The target is the bacterial putative mRNA interferase YoeB.

Target sequence: MKARFSALAWEDYEYWQQTDHKILRRINDLIADIQKHPTQGIGRPLPLREKLAGCWVRRISAEHRLVYCEMGGEVVLLQLRQHYRKPDHSTE

Starting nanobody, numbered sequentially along the chain rather than by an antibody scheme: QVQLQESGGGLVQPGGSLTLSCAASGYTSGIKAMGWFRQAPGKENEGVAAIRTSDGSTTYADSVKGRFTISRDNAKDTVYLRMNSLKPEDTAIYYCASVALDRSGLWYDLYWGQGTQVTVSS

Predicted starting complex, target first:
Amino acid sequence: MKARFSALAWEDYEYWQQTDHKILRRINDLIADIQKHPTQGIGRPLPLREKLAGCWVRRISAEHRLVYCEMGGEVVLLQLRQHYRKPDHSTE
Amino acid sequence: QVQLQESGGGLVQPGGSLTLSCAASGYTSGIKAMGWFRQAPGKENEGVAAIRTSDGSTTYADSVKGRFTISRDNAKDTVYLRMNSLKPEDTAIYYCASVALDRSGLWYDLYWGQGTQVTVSS
Repeated sequence: MKARFSALAWEDYEYWQQTDHKILRRINDLIADIQKHPTQGIGRPLPLREKLAGCWVRRISAEHRLVYCEMGGEVVLLQLRQHYRKPDHSTE
Repeated sequence: QVQLQESGGGLVQPGGSLTLSCAASGYTSGIKAMGWFRQAPGKENEGVAAIRTSDGSTTYADSVKGRFTISRDNAKDTVYLRMNSLKPEDTAIYYCASVALDRSGLWYDLYWGQGTQVTVSS
């Protein structure tokens, strides 16, 4: 399954390349697992049902989450750092 | 739009050396990073080494630091992984990967090669 990063996700990826290689390794494992089975596997995948259909969160660590969507046979990575950051005009 | 072709895998004895190559073709002007991942049978996919195109900065897995070196030939859109002091634990399929900005400028696409087998055994 093809994967792509949003600009924010790519910024987050580059942040981890410079900051913490253990976390980067965890992120790489999560991405590979998502590409095999986008809705199940490591990192306790949880759907963002009420916010975005087809989008999911997996746990990187206590403080960090990987946010992604599966759309049209592709994985779109949205965020790889901090907790899910909602769009400005959205409510939780 | 980016194709990656690995080469240089093979069978080598413990303590030996091997150099892998990955040539990028297609729409390569958007490439932002290239790197190597590996997967041994029954194991998780592991990032091995990466190089950023903007400044040539490199990263390595702890398990390969001091033994492996990633380098890039800008003129040929090719990265190399020089592997020294090889151990049986390095046995895996090695995959080249790249991240490239698409033509729209909005998405950073992840591309994978087909993999090349490295086997370290006596």

All structures and binding outcomes here were computed predictions, and none came from an experiment.

## Mutant 1: p.Tyr108His

The nanobody's Tyr108, in CDR3, shared a backbone hydrogen bond with target Phe5 and packed against Phe5, Ala7 and Trp10. With histidine there, predicted binding was essentially unchanged, and the starting design remained the incumbent. The smaller ring gave up Ala7, and binder Ala33 lost touch with target Trp10, but the contacts His108 retained apparently sufficed.

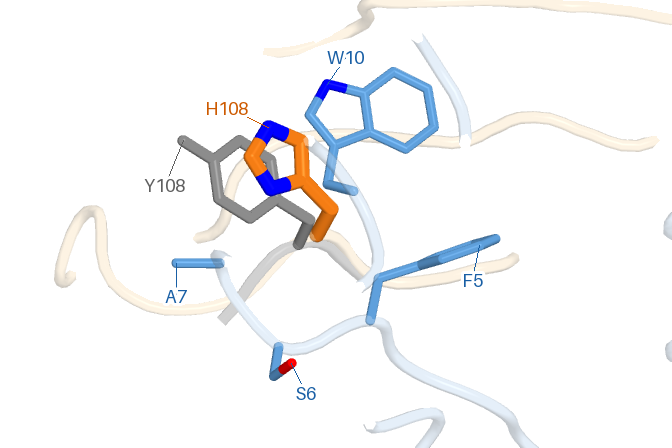
p.Tyr108His beside target Phe5, Ala7 and Trp10, with the old side chain gray, the new one orange and target residues blue. Dashes in these pictures mark polar contacts in a single prediction; some don't hold up in repeat predictions, and the text doesn't count them.

## Mutant 2: p.Trp107Leu

Trp107 in CDR3 lay against target Arg4, Phe5, Ser6 and Val76. The leucine mutant was predicted to bind far worse. No reliable pose emerged, perhaps because leucine could not cover the surface spanned by the broad indole ring.

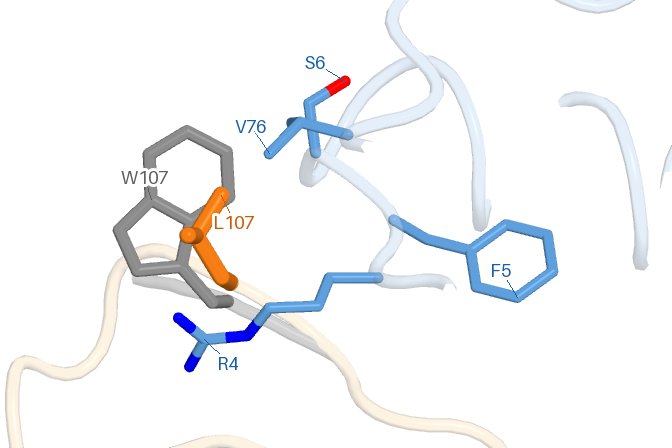
p.Trp107Leu with target Arg4, Phe5, Ser6 and Val76.

## Mutant 3: p.Lys32Phe/p.Trp107Gln

Lys32 in CDR1 only grazed target Trp10, whereas Trp107 covered the patch around target Arg4. Replacing both was predicted to destabilize the complex severely, leaving its geometry uncertain. Losing the indole was a plausible cause, although Phe32 may have contributed.

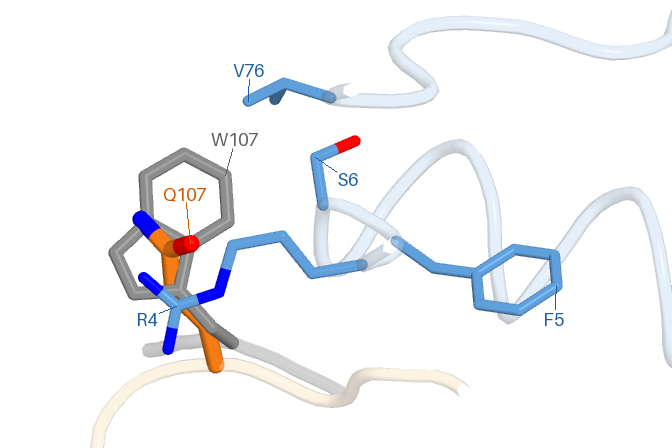
p.Trp107Gln laid onto the incumbent's pose, with target Arg4, Phe5, Ser6 and Val76.

## Mutant 4: p.Tyr108His/p.Leu110Ile

The histidine substitution was now paired with a change at CDR3 Leu110, which packed on target Ala3 and hydrogen-bonded to its backbone. This mutant outperformed the incumbent in silico and replaced it.

Ile110 kept the Ala3 contacts and also reached target Phe5, while His108 hydrogen-bonded to target Trp10. Elsewhere, binder Gly47, Arg52 and Trp112 gained contacts, and Ala33 and Asp109 lost some. Since His108 alone had been neutral, isoleucine probably made the difference, its β-branched shape suiting an extended backbone paired with the target's strand.

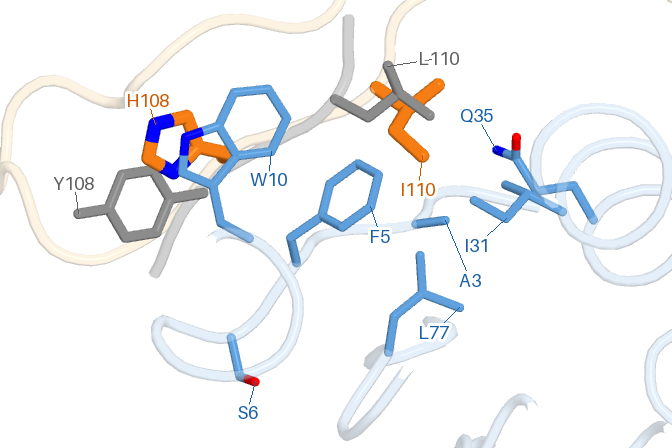
p.Tyr108His/p.Leu110Ile with target Ala3, Phe5, Trp10 and their neighbors.

## Mutant 5: p.Val99Leu

Val99 in CDR3 rested against target Phe5 and Trp10. Predicted binding was much weaker with leucine, and the complex could not be modelled with confidence. Moving the branch point outward may have fitted poorly against these aromatic rings.

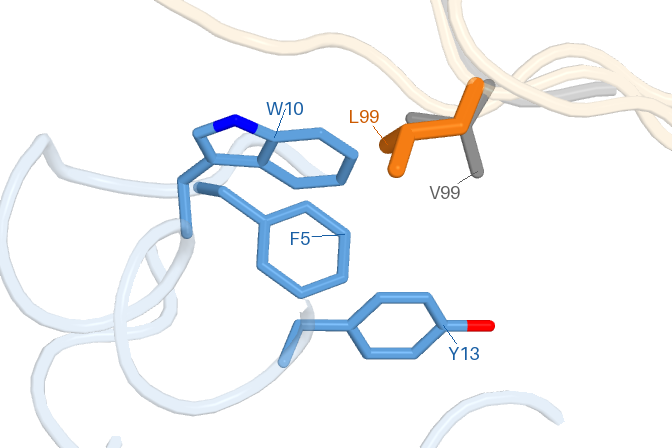
p.Val99Leu with target Phe5, Trp10 and Tyr13.

## Mutant 6: p.Leu106Ala/p.His108Asn

In CDR3, Leu106 brushed target Phe5 and Ala7, while His108 packed on and hydrogen-bonded to Phe5 and Trp10. The double mutant underperformed badly in silico and had no dependable pose. Asparagine lacked a ring for packing and alanine might have supported the loop less well, but these effects could not be separated.

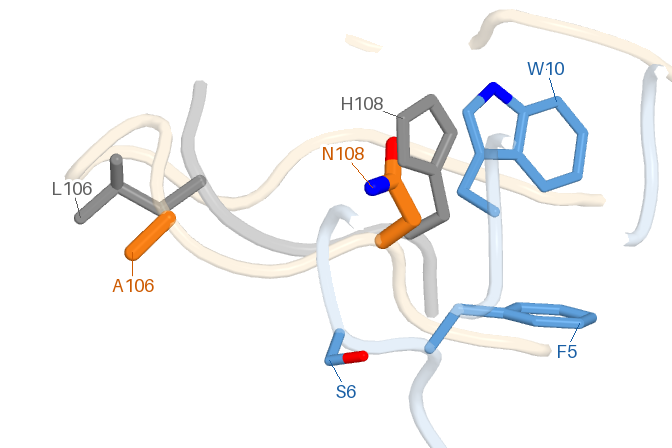
p.Leu106Ala/p.His108Asn with target Phe5, Ser6 and Trp10.

## Mutant 7: p.Asp109Gly

Asp109 in CDR3 packed against target Arg4 and formed a salt bridge with it. Glycine was predicted to destabilize the complex greatly, and no credible pose remained. Removing the charge pair and loosening the backbone could both have been costly.

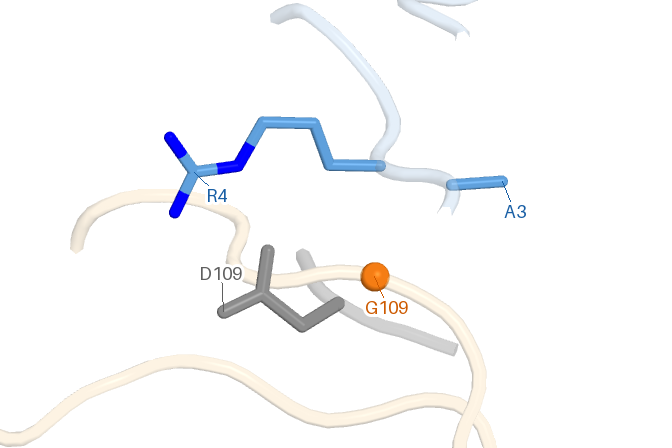
p.Asp109Gly laid onto the incumbent's pose, with target Ala3 and Arg4.

## Mutant 8: p.Trp107Leu/p.Ile110Leu

These mutations altered Trp107, on the target's Arg4 patch, and Ile110, against target Ala3 and Phe5. Predicted binding was far weaker, with no settled pose. Leu107 alone had done as much to the starting design, so this said little about position 110.

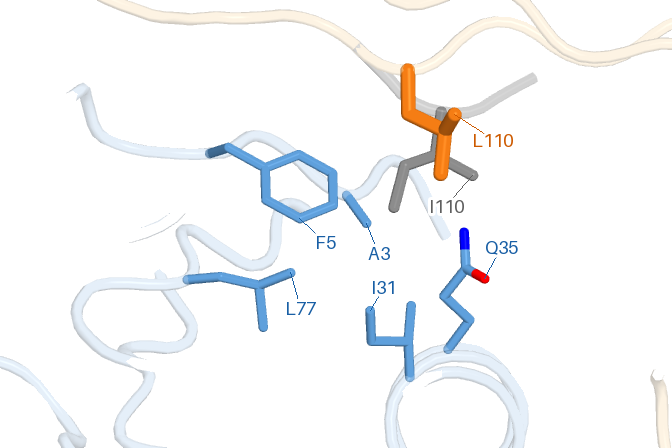
p.Ile110Leu with target Ala3, Phe5, Ile31, Gln35 and Leu77.

## Mutant 9: p.His108Gln/p.Asp109Lys

The binder's His108 contacted target Phe5 and Trp10, and Asp109 paired with target Arg4. The mutant was predicted to bind much worse and could not be placed reliably. Lysine would have brought a positive charge near target Arg4 and Lys2, and glutamine removed a ring; either might have been responsible.

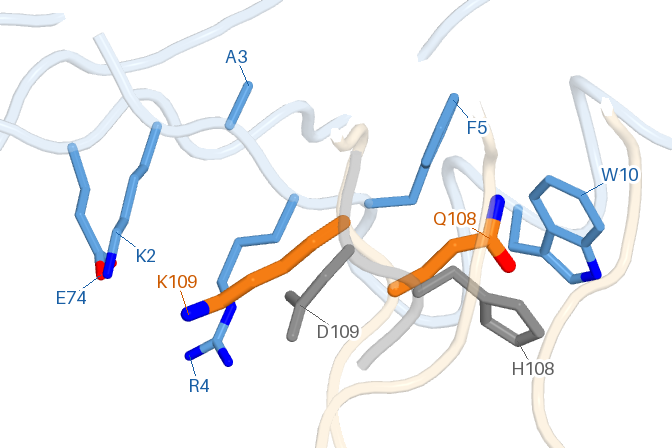
p.His108Gln/p.Asp109Lys laid onto the incumbent's pose, with target Lys2, Arg4, Phe5 and Trp10.

## Mutant 10: p.Thr58Ser

Thr58 in CDR2 made only glancing contact with target His21. Serine gave stronger predicted binding, and this mutant became the incumbent. Ser58 was just as peripheral, so the contacts did not explain the gain.

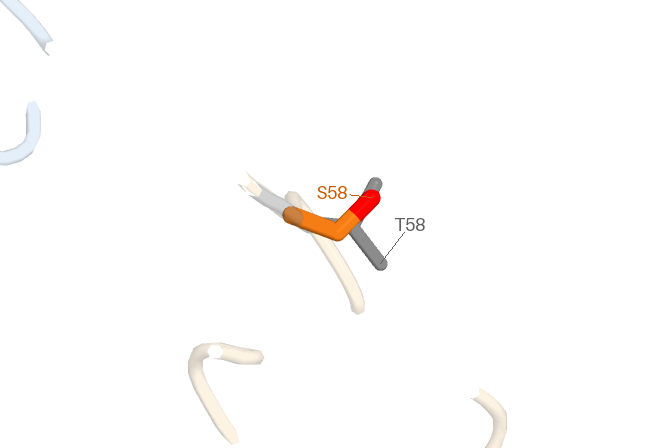
p.Thr58Ser, with no target residue near enough to be drawn.

## Mutant 11: p.Arg52Thr

Arg52 in CDR2 packed against Gln17 on a target helix. The threonine mutant underperformed in silico. Thr52 scarcely reached Gln17, suggesting that the position needed a long side chain.

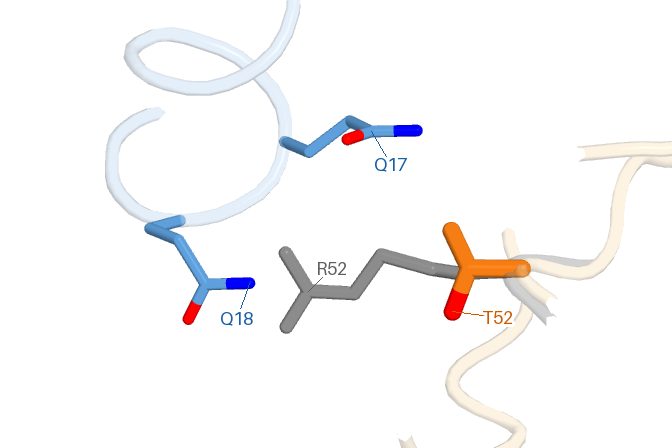
p.Arg52Thr with target Gln17 and Gln18.

## Mutant 12: p.His108Trp

The binder's His108 sat against target Phe5 and Trp10, hydrogen-bonding to both. Tryptophan was predicted to destabilize the complex markedly, and the pose became unreliable. Because tyrosine and histidine had both fitted, the fused rings were probably too wide for the site.

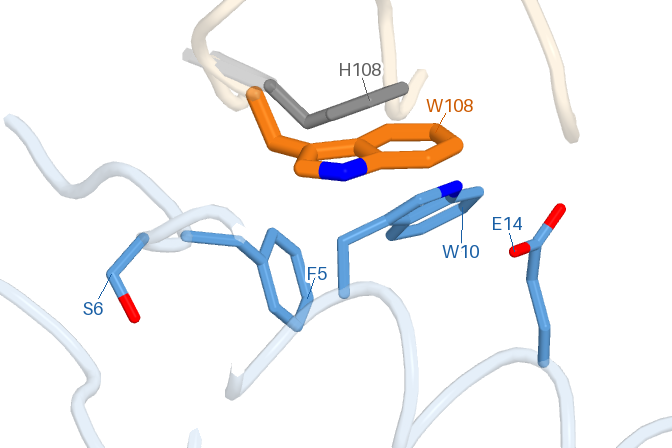
p.His108Trp laid onto the incumbent's pose, with target Phe5, Ser6, Trp10 and Glu14.

## Mutant 13: p.Lys32Met

By this stage, binder Lys32 packed on target Trp10. With methionine, the design was predicted to bind worse. Met32 kept that packing and binder Asn45 gained contact with target Ala32, but binder Arg52 lost its packing on target Gln17. A small shift in pose or the missing charge may have mattered.

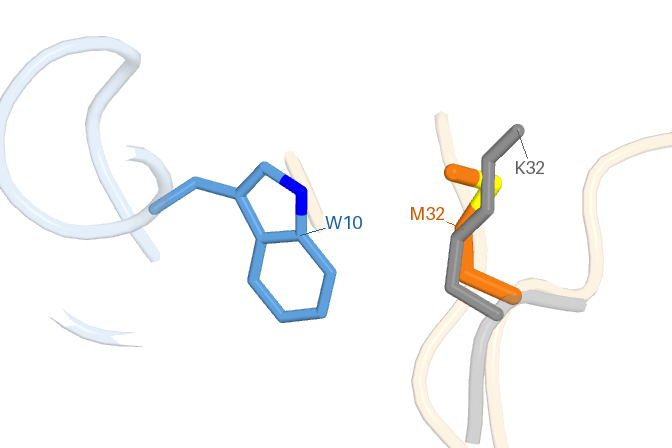
p.Lys32Met with target Trp10.

## Mutant 14: p.Thr59Ile

Thr59 in CDR2 lay against His21 and Arg25 on a target helix. Isoleucine was predicted to stabilize the complex and was carried into a new incumbent. It kept both contacts and added target Leu24, plausibly because trading a hydroxyl for a longer hydrocarbon branch suited that greasy neighbor.

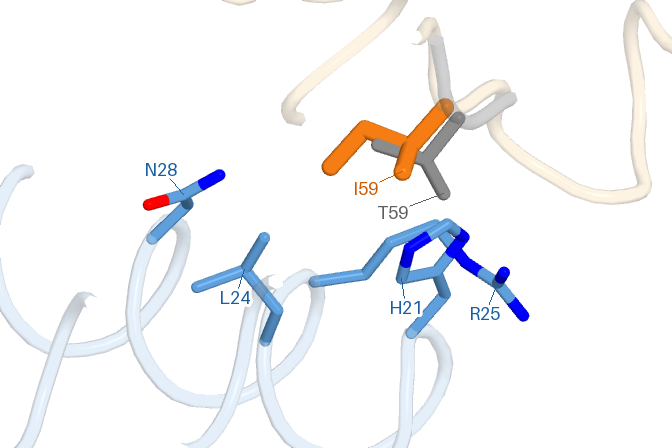
p.Thr59Ile with target His21, Leu24, Arg25 and Asn28.

## Mutant 15: p.Arg52Thr/p.Trp107Phe

The binder's Arg52 touched target Gln17, while Trp107 spanned target Arg4, Phe5, Ser6 and Val76. Together, the mutations made predicted binding far weaker. Thr52 hardly met Gln17 and Phe107 retained only Arg4, despite a new salt bridge from binder Asp102 to that arginine. The drop exceeded that seen earlier with Thr52 alone, suggesting that the smaller ring added to the loss.

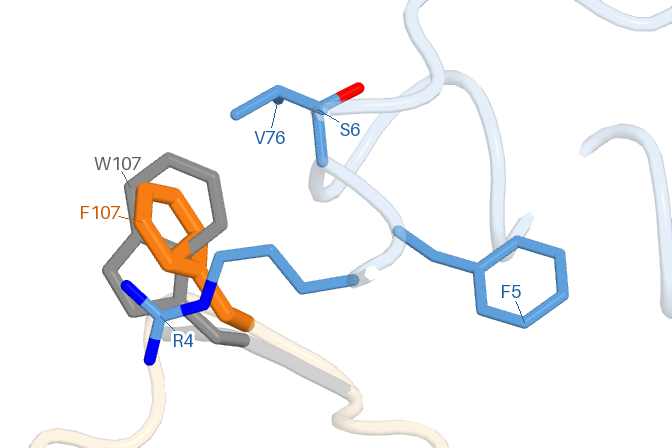
p.Trp107Phe with target Arg4, Phe5, Ser6 and Val76.

## Mutant 16: p.Ala33His/p.Asp102Asn

Ala33 in CDR1 had no consistent target contact, and Asp102 in CDR3 only skimmed target Arg4. The double mutant was predicted to bind better and took over as incumbent.

His33 packed against target Trp10, Tyr13 and Gln17 and hydrogen-bonded to Glu14, while Asn102 stayed marginal. Binder Arg52 also gained a salt bridge to target Glu14, and binder Ser57 a hydrogen bond to target Gln17. A polar ring appeared well suited to this partly aromatic, partly polar helix face, although neither mutation was tested alone.

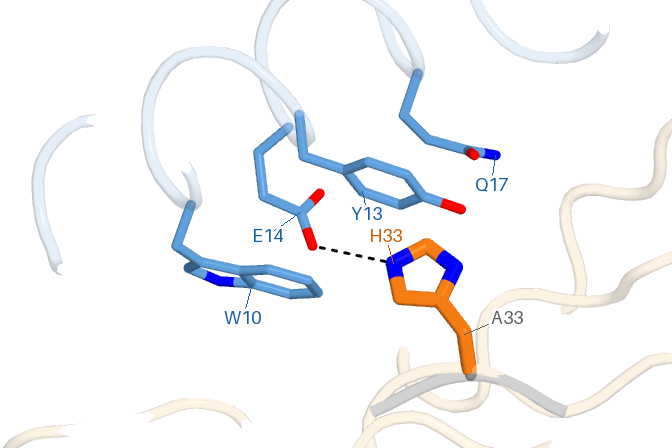
p.Ala33His with target Trp10, Tyr13, Glu14 and Gln17.

## Mutant 17: p.Trp107Leu

Leucine was tried again at binder Trp107, which still covered the same target patch. It underperformed the incumbent in silico. This time a pose survived, with Leu107 touching target Arg4 and Ser6 but missing Phe5 and Val76. The interface gained since mutant 2 may have cushioned the loss.

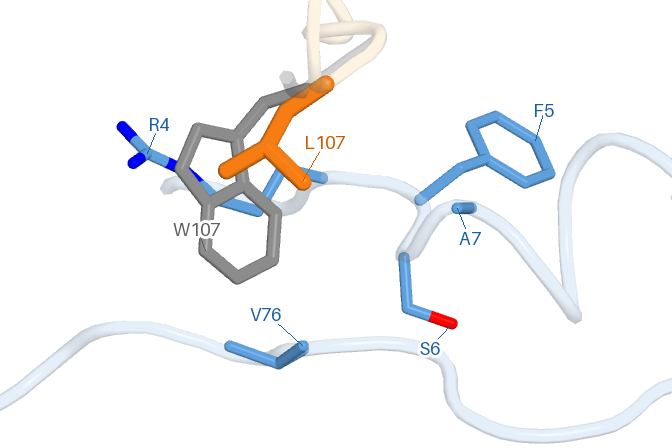
p.Trp107Leu with target Arg4, Phe5, Ser6, Ala7 and Val76.

## Mutant 18: p.Ile59Thr/p.Val99Ile

The binder's Ile59 now packed on target His21 and Leu24, and Val99 on target Phe5 and Trp10. Predicted binding stayed about level, and the incumbent was kept. Thr59 exchanged target Leu24 for Arg25, while Ile99 added target Tyr13, so a loss and a gain may have cancelled. Unlike leucine in an earlier background, isoleucine was tolerated at position 99, perhaps because it shares valine's β-branch.

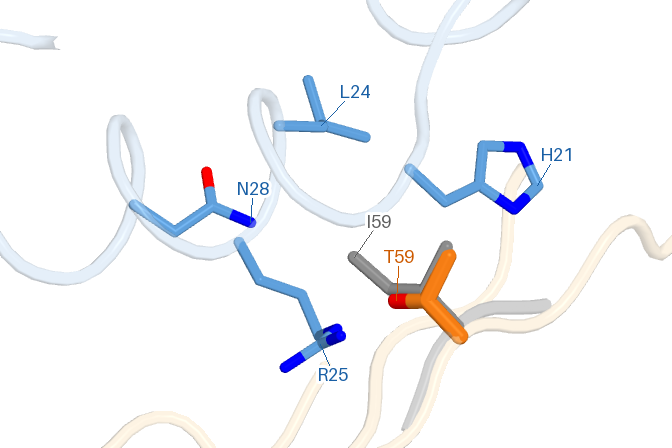
p.Ile59Thr with target His21, Leu24, Arg25 and Asn28.

## Mutant 19: p.Ile110Leu

The binder's Ile110 packed against target Ala3 and Phe5. Restoring leucine was predicted to destabilize the complex substantially. Leu110 preserved the packing and backbone bond with Ala3 but lost Phe5, supporting the inference that side-chain shape here had driven the gain in mutant 4.

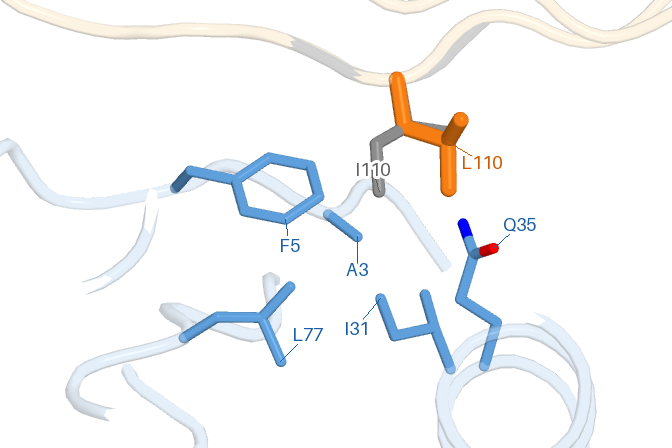
p.Ile110Leu with target Ala3, Phe5, Ile31, Gln35 and Leu77.

## The final design and the target's preferences

Mutant 16 was the best design overall, carrying p.Ala33His/p.Thr58Ser/p.Thr59Ile/p.Asp102Asn/p.Tyr108His/p.Leu110Ile. It was predicted to bind far better than the starting nanobody, with a confidently modelled interface.

Final sequence: QVQLQESGGGLVQPGGSLTLSCAASGYTSGIKHMGWFRQAPGKENEGVAAIRTSDGSSIYADSVKGRFTISRDNAKDTVYLRMNSLKPEDTAIYYCASVALNRSGLWHDIYWGQGTQVTVSS

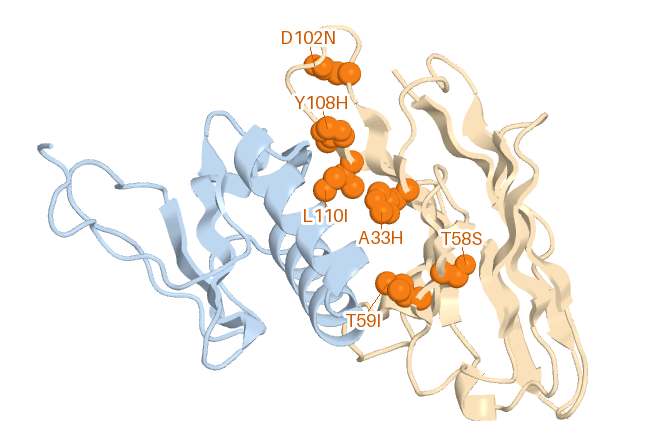
The final complex, with the target pale blue, the binder pale orange and side chains that differ from the start as orange spheres.

The predictions favored a CDR3 paired backbone to backbone with the target's Ala3–Phe5 strand. Along it, the preferred binder residues were a broad tryptophan at 107, a single ring such as histidine or tyrosine at 108, aspartate at 109 opposite target Arg4, and isoleucine at 110 to reach target Phe5. A β-branched valine or isoleucine at 99 fitted against target Phe5 and Trp10.

On the target's helices, the predictions favored binder Lys32 against Trp10, a long Arg52 reaching Glu14 and Gln17, and a hydrophobic Ile59 beside Leu24. His33 filled the space near target Trp10 and Glu14, though its benefit was seen only together with Asn102, and Ser58 helped for no evident reason. Framework residues completed the interface, including binder Phe37 on target Asn28 and Ala32, Asp62 on Arg25 and Trp112 on Gln35, but were never varied.

The changes to avoid, by these predictions, were smaller side chains at binder positions 52 and 107, methionine at 32, tryptophan at 108, loss of the aspartate at 109, and leucine in place of the β-branched residues at 99 and 110.